# Editing a minibinder against a Burkholderia beta-glucosidase

## Starting design

The starting design is an 82-residue helical minibinder that rests its second and third helices on a beta-glucosidase from Burkholderia, possibly a single domain of the enzyme.

Target: MLNDPVYAEQLNMGYRWYDARNIKPMFEFGYGLSYTHFAYSGLSVSRQRDGSLSVAFTVRNDGRVAGAETPQVYLGVPYKDEPPKRLVGWEKIRLNPGEARHVHVTVSPRMQSVWDTSRNGWQVVPGGTVYVGASSRDIRLQGS

Starting design: MDRFRRKLNRLERLYREVSRYQPRNGDDIIFINDLHNAVTLVEKVQERREAGEEDEDSTEMALLIAEEGEEEAEAFLRRRRQ

The predicted pose of the binder on its target:
Amino acid sequence: MLNDPVYAEQLNMGYRWYDARNIKPMFEFGYGLSYTHFAYSGLSVSRQRDGSLSVAFTVRNDGRVAGAETPQVYLGVPYKDEPPKRLVGWEKIRLNPGEARHVHVTVSPRMQSVWDTSRNGWQVVPGGTVYVGASSRDIRLQGS
Amino acid sequence: MDRFRRKLNRLERLYREVSRYQPRNGDDIIFINDLHNAVTLVEKVQERREAGEEDEDSTEMALLIAEEGEEEAEAFLRRRRQ
């Protein structure tokens, strides 16, 4: 148990390798037993003047007990050899029954960039898809 | 300087050292992009900590990211120096 294979593998930043290799996620954010249910809605994605993406959405506890949730935001960068999505932000929230929270995550131009050898530099890749979920395997919203 | 800042500084130093090498192939490019993203995520957590928005689970996750990034960066450097 103390010798987890994830530590022995080449670092492909965990979350990508987890999806590709069905290995326990490097990040266990939000993974675990929840005694309540969280609903996600209202995804809004807008580009700011500085090139960042403003990602906003609502999480509601529509169950009967208080609980914690860690909504995660992923970006799918449409570039050769990039993973289907990469983690770009998260927020830990605790909600009472019936409570909703408006969540904001900013995705910097740096997080939208890939190295482009032909240009010998970092390039922001437009047209990415935003994914929001409770884990890398539990996507609840997507948009652009 | 606290433990988180020391880890981030080390990760940033390794990233700069890795960045001195030209990628040789697609695997190098994938690695460099992944390391770039890891540094960016850890920096984002440090910014939240400095703003007083500290979350212990987020701090621990960022430390794991940094530890894995350090290991992979060191392995990259060992390969390129041989």

Binder helix 2 runs from target Asp81 and Trp122 past Arg110 and Met111 to Trp90. Helix 3 covers target Phe27, Phe29, Trp90 and Lys92.

Every structure and outcome here comes from prediction, and none from laboratory measurement. Each mutant is made from and compared with the template, the best design so far. Edited positions always belong to the binder.

## p.Leu35Glu

Leu35, in helix 2, has no steady contact with the target. Glutamate here is predicted to be strongly deleterious, and the mutant has no reliable placement. The contacts do not explain this, though the charge may disturb the binder's own packing.

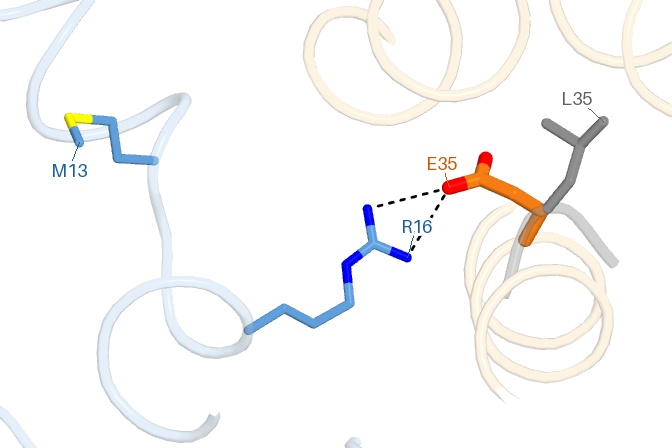
The p.Leu35Glu site near target Met13 and Arg16, with the old side chain gray, the new one orange and target residues blue. Each close-up shows one of several predicted models, with close polar atoms joined by dashes; the text counts only contacts that most of the models share.

## p.Thr40Ala and p.Glu60Ala

Thr40, in helix 2, hydrogen-bonds to target Arg110 and packs against it and Met111; Glu60, in helix 3, makes no lasting contact. The mutant comes out far ahead in the prediction and becomes the template. Ala40 keeps the packing without the bond, Ala60 stays clear of the target, and binder Val39 now meets target Arg110. A closer fit or alanine's preference for helices may contribute, but neither edit is tested alone.

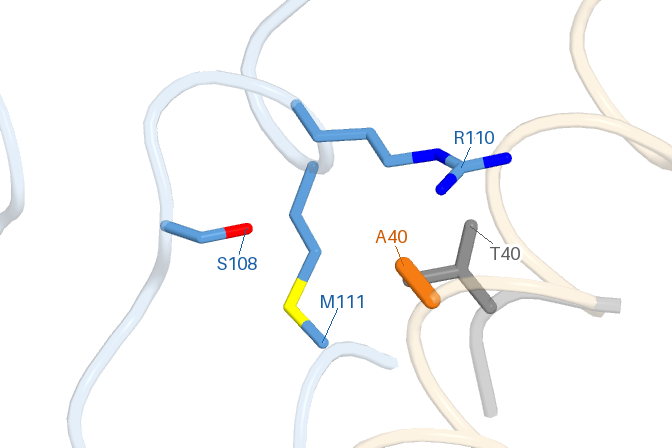
The p.Thr40Ala edit with target Ser108, Arg110 and Met111.

## p.Lys44Ser

Lys44, in helix 2, hydrogen-bonds to the backbone of target Thr106 and lies against Met111. The serine mutant ranks far worse. Ser44 holds neither contact, probably because it is too short to reach.

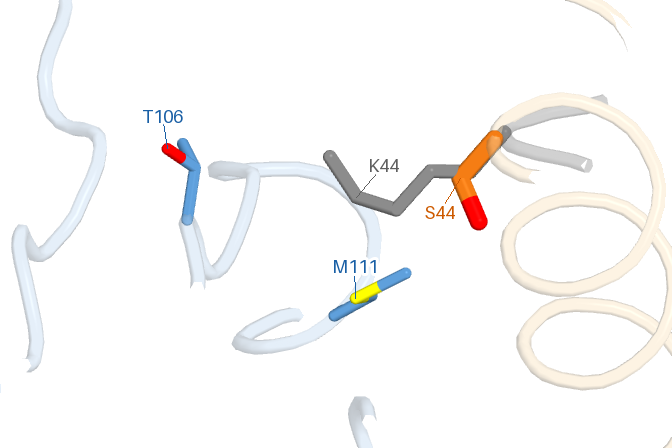
The p.Lys44Ser edit with target Thr106 and Met111.

## p.Asn33Tyr and p.Asn37Ile

In helix 2, Asn33 hydrogen-bonds to target Glu82 and the Trp115 backbone while touching Val114, and Asn37 bonds to the target Leu87 backbone. Together the edits are predicted to be very harmful, leaving no dependable pose. Removing both amides may strand polar target groups, although either edit could be responsible.

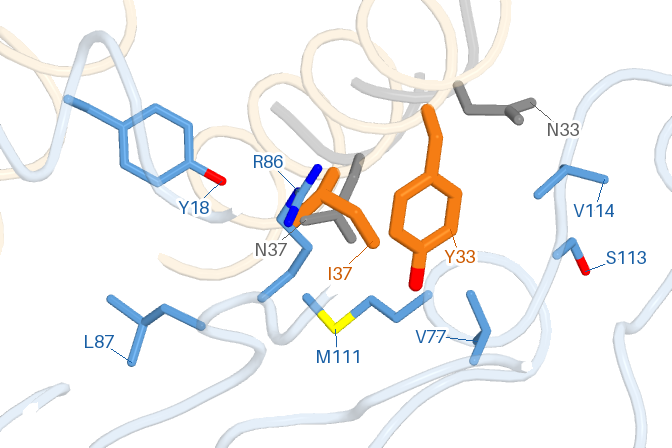
The p.Asn33Tyr and p.Asn37Ile edits near target Arg86, Leu87 and Val114.

## p.Gln22Pro and p.Ser58Asp

Loop residue Gln22 hydrogen-bonds to target Asn120, while Ser58, in helix 3, bonds to and packs against target Trp90. This mutant underperforms badly in silico. Asp58 retains those contacts and adds a salt bridge to target Lys92, whereas Pro22 loses touch with the target. The loop edit is thus a plausible, unproven cause.

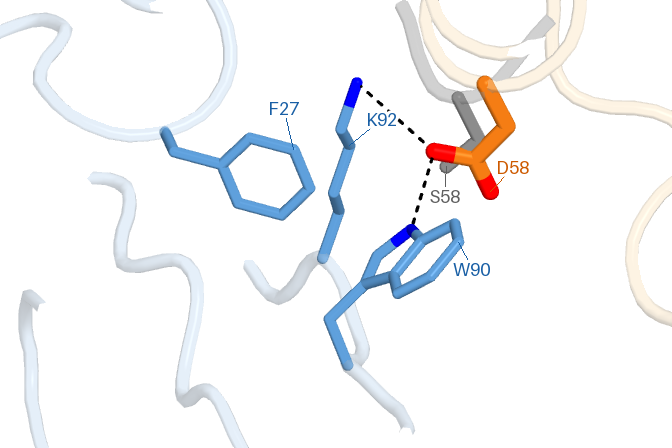
The p.Ser58Asp edit with target Phe27, Trp90 and Lys92.

## p.Asn33Ile

Here Asn33, the partner of target Glu82, Val114 and Trp115, changes alone. Isoleucine is predicted to be highly deleterious, and no trustworthy pose emerges. Its similar size apparently cannot make up for the amide's hydrogen bonds.

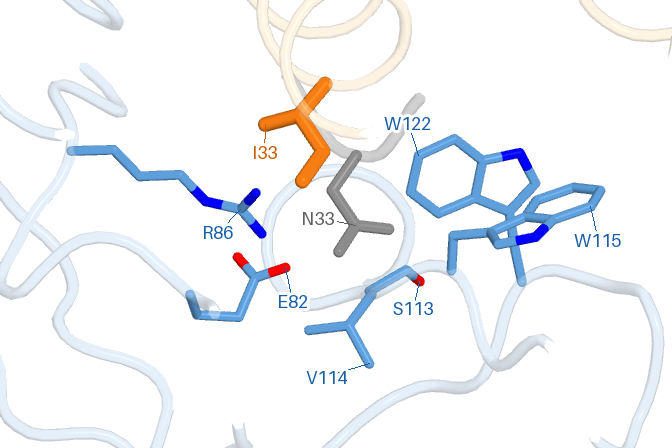
The p.Asn33Ile edit with target Glu82, Val114 and Trp115.

## p.Ile29Phe and p.Val39Tyr

In helix 2, Ile29 grazes target Trp115 and Thr117, and Val39 rests on target Arg110. The prediction puts the mutant far behind and cannot place it with confidence. Either aromatic ring might crowd the interface.

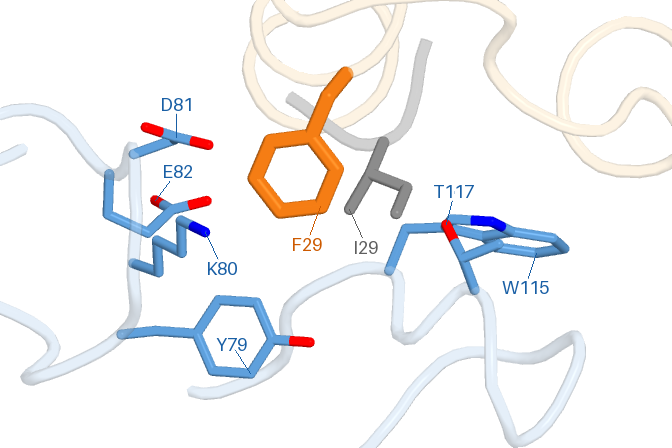
The p.Ile29Phe edit near target Asp81, Trp115 and Thr117.

## p.Tyr15Leu

Binder Tyr15, in helix 1, hydrogen-bonds to target Trp122. The edit is predicted to be neutral, so the template stays. Leu15 packs against the same tryptophan, suggesting that nonpolar contact can stand in for the bond.

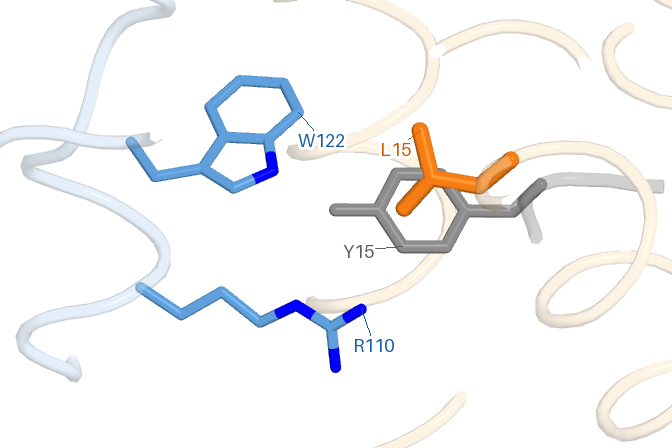
The p.Tyr15Leu edit with target Arg110 and Trp122.

## p.Phe31Met

Phe31, in helix 2, leans on the target's Tyr15. With methionine, the design ranks worse. Met31 finds no steady partner, so a flat, rigid ring probably suits this aromatic surface better than a flexible chain.

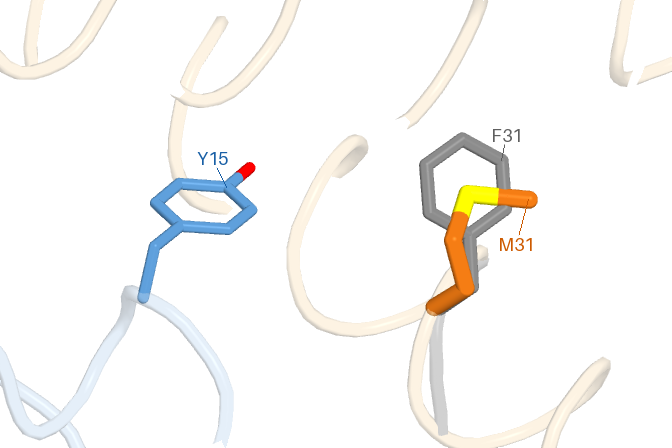
The p.Phe31Met edit with target Tyr15.

## p.Asp34Tyr

Asp34, in helix 2, touches target Tyr15 and hydrogen-bonds to the Arg16 backbone. Tyrosine is predicted to be beneficial and enters the template. Tyr34 packs on target Tyr15 without the backbone bond, the binder shifts, and its Glu72 gains a salt bridge to target Arg16. The gain may reflect both the new pose and a ring suited to an aromatic patch.

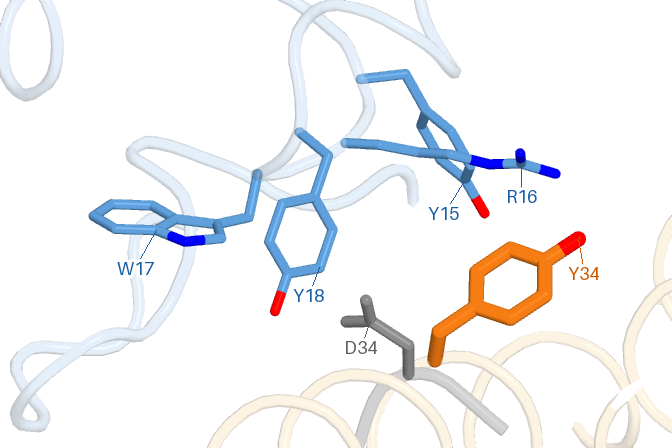
The p.Asp34Tyr edit with target Tyr15, Arg16, Trp17 and Tyr18.

## p.Ile32Thr

Ile32, in helix 2, now sits against target Trp115. The threonine mutant underperforms in silico. Thr32 contacts target Trp122 instead, and its smaller, more polar side chain likely covers tryptophan less well.

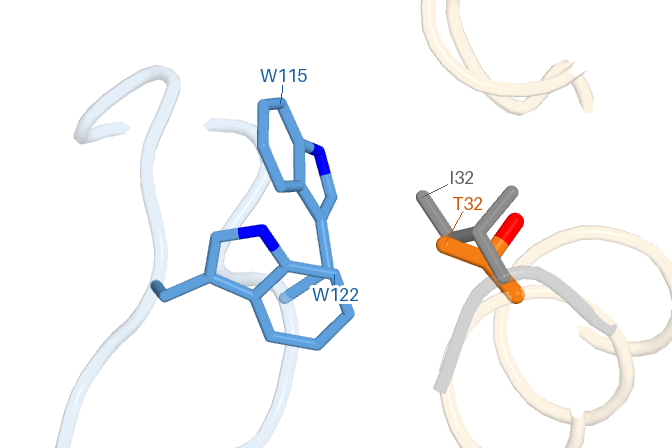
The p.Ile32Thr edit with target Trp115 and Trp122.

## p.Gln22Asn

This edit shortens Gln22, the loop partner of target Asn120, by one carbon. It ranks far worse. Asn22 only brushes that residue, the pose moves, and the salt bridge between binder Glu72 and target Arg16 disappears. Together with the proline mutant, this suggests that the site needs an amide with glutamine's reach.

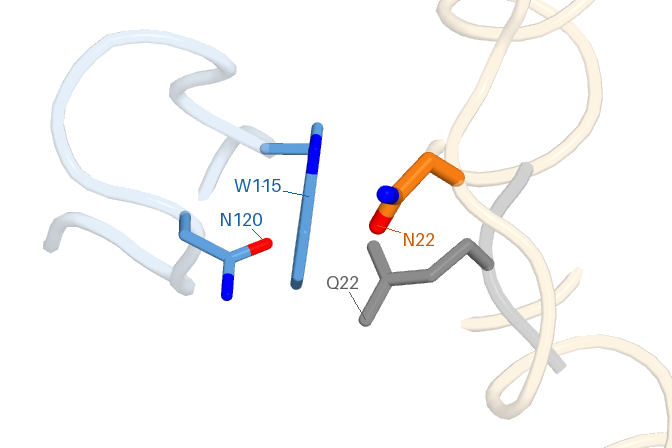
The p.Gln22Asn edit with target Trp115 and Asn120.

## p.His36Glu and p.Leu64Ile

His36, in helix 2, packs against target Arg110 and Trp122, and its backbone bonds to that arginine; Leu64, in helix 3, has no regular target partner. The pair is predicted to be severely harmful, with no credible pose. Charge beside the tryptophan or altered packing within the binder could be the cause.

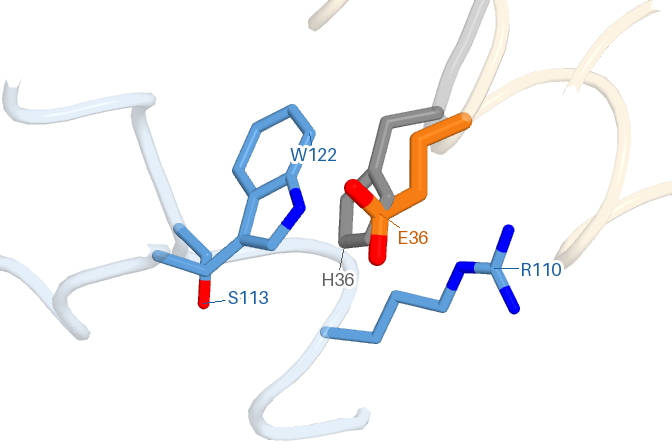
The p.His36Glu edit laid onto the template's pose, with target Arg110, Ser113 and Trp122.

## p.Asn33Ser and p.Glu68Ile

Asn33 still bridges target Glu82 and the Trp115 backbone, while Glu68, in helix 3, scarcely reaches target Tyr15. The mutant falls far behind in the prediction. Ser33 touches only target Trp122, and Ile68 has no stable contact. The lost hydrogen bonds are the likelier cause, though this pair cannot establish it.

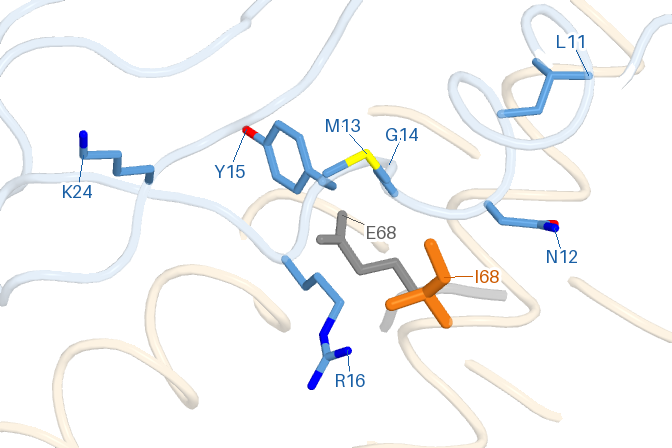
The p.Glu68Ile edit near target Tyr15, Arg16 and Lys24.

## p.Lys44Val

In this template, Lys44 bonds to the backbones of target Val88 and Thr106 and packs on Met111. Valine is predicted to be strongly deleterious. Val44 barely meets the methionine and, like serine, seems to lack the length and charged tip needed to engage the backbone.

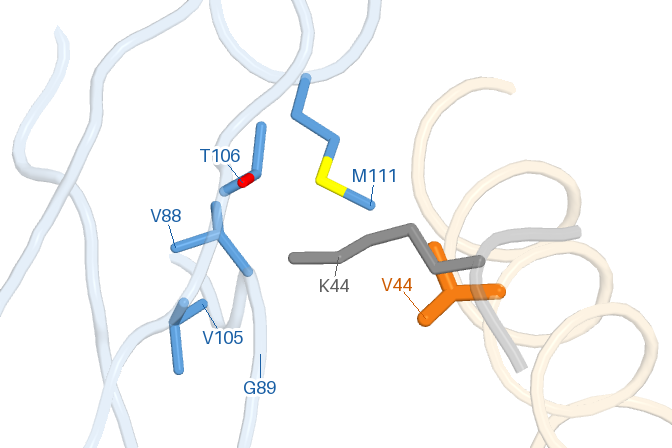
The p.Lys44Val edit with target Val88, Thr106 and Met111.

## p.Asp57Arg and p.Ala62Leu

In helix 3, Asp57 forms a salt bridge with target Lys92, and Ala62 makes no steady contact. The mutant ranks far worse. Arg57 only skims target Tyr7 and Leu33, while Leu62 reaches target Trp90 as binder Met61 and Ile65 leave it. Charge reversal, added bulk or both may be to blame.

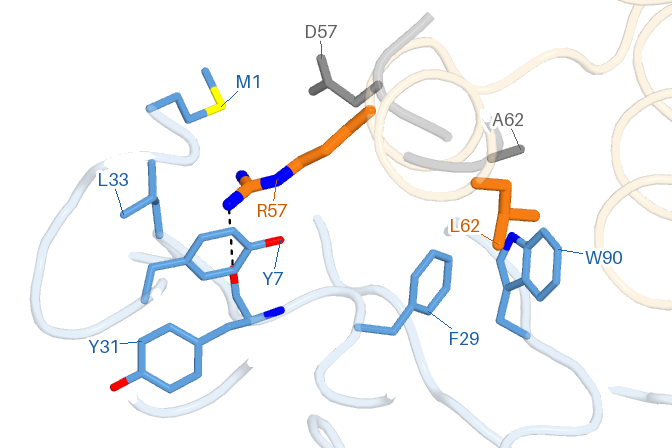
The p.Asp57Arg and p.Ala62Leu edits with target Tyr7, Leu33 and Trp90, the old binder laid onto the new pose.

## p.Asn33Ser

Serine alone now replaces Asn33 at target Glu82, Val114 and Trp115. It underperforms by a wide margin in silico, so this edit suffices for a large loss. Ser33 keeps the bond to target Glu82 and touches Trp122, but gives up Val114 and the Trp115 backbone. Holding just one polar partner appears insufficient.

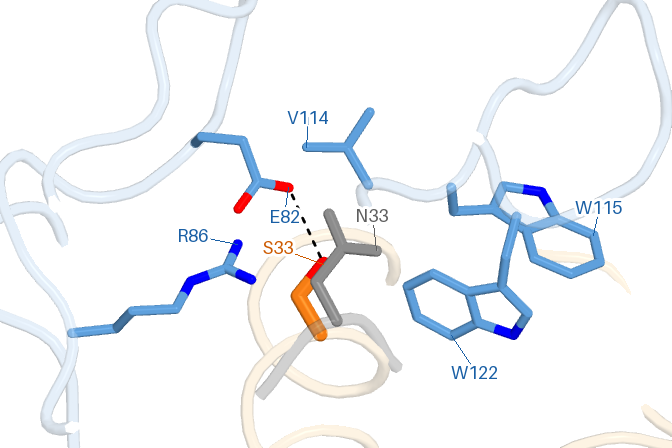
The p.Asn33Ser edit with target Glu82, Val114, Trp115 and Trp122.

## p.His36Asn and p.Met61Arg

His36 lies against target Arg110 and Trp122, and Met61, in helix 3, against target Phe29 and Trp90. The mutant comes out ahead in the prediction and becomes the template. In a shifted pose, Asn36 keeps the packing and hydrogen-bonds to both the side chain and backbone of target Arg110. Arg61 packs on target Trp90 and Phe27 and bonds to the latter's backbone. Both may help by combining packing with hydrogen bonds, but their shares are unknown.

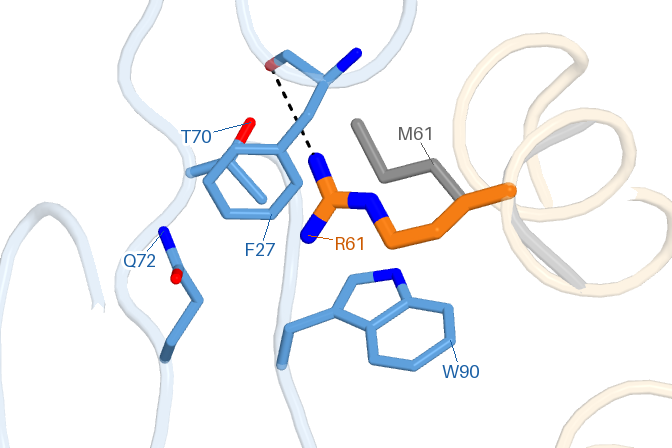
The p.Met61Arg edit with target Phe27, Gln72 and Trp90, the old binder laid onto the new pose.

## p.Asn33Arg and p.Asp57Met

Asn33 retains its bonds to target Glu82 and Trp115, and Asp57 pairs with target Lys92 while touching Phe29. These edits are predicted to be very harmful, and the pose becomes uncertain. Arginine may be too long for the asparagine's site, and methionine cannot form the salt bridge; their effects are not separated.

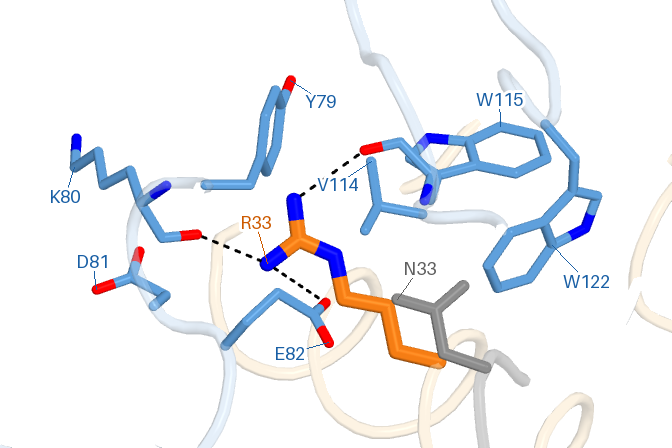
The p.Asn33Arg edit near target Glu82, Val114 and Trp115.

## Best design

The best design carries p.Asp34Tyr, p.His36Asn, p.Thr40Ala, p.Glu60Ala and p.Met61Arg. It ranks far better than the start, with a confidently predicted interface.

Final design: MDRFRRKLNRLERLYREVSRYQPRNGDDIIFINYLNNAVALVEKVQERREAGEEDEDSTARALLIAEEGEEEAEAFLRRRRQ

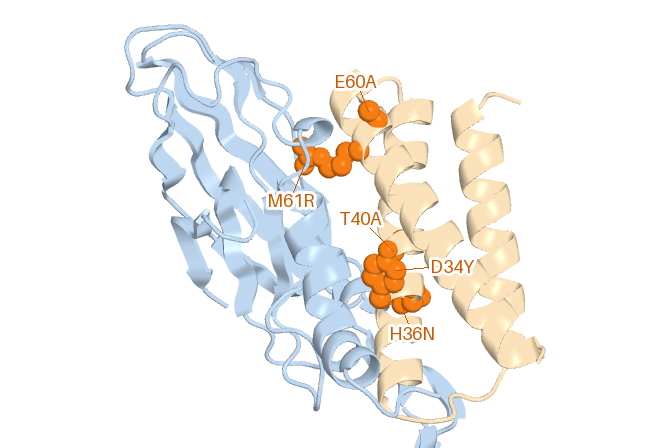
The final complex, with the target pale blue, the binder pale orange and side chains that differ from the start as orange spheres.

## What the target wants

The predictions favor polar side chains of the right length: binder Asn33 between target Glu82 and the Trp115 backbone, and binder Lys44 reaching the backbones of target Val88 and Thr106. Binder Gln22 also appears worth keeping, although its bond to target Asn120 is not evident in the final model.

Aromatic binder residues at 31 and 34 suit the target's Tyr15 to Tyr18 patch, and nonpolar binder Ile32 suits target Trp115 and Trp122. Paired edits give weaker support for binder Asn36 and a small Ala40 at target Arg110, Arg61 at target Phe27 and Trp90, and an acidic Asp57 facing target Lys92.

The predictions disfavor replacing binder Asn33, shortening Gln22 or Lys44, and putting glutamate at 35. Adding aromatic rings at 29 and 39 together is also unfavorable.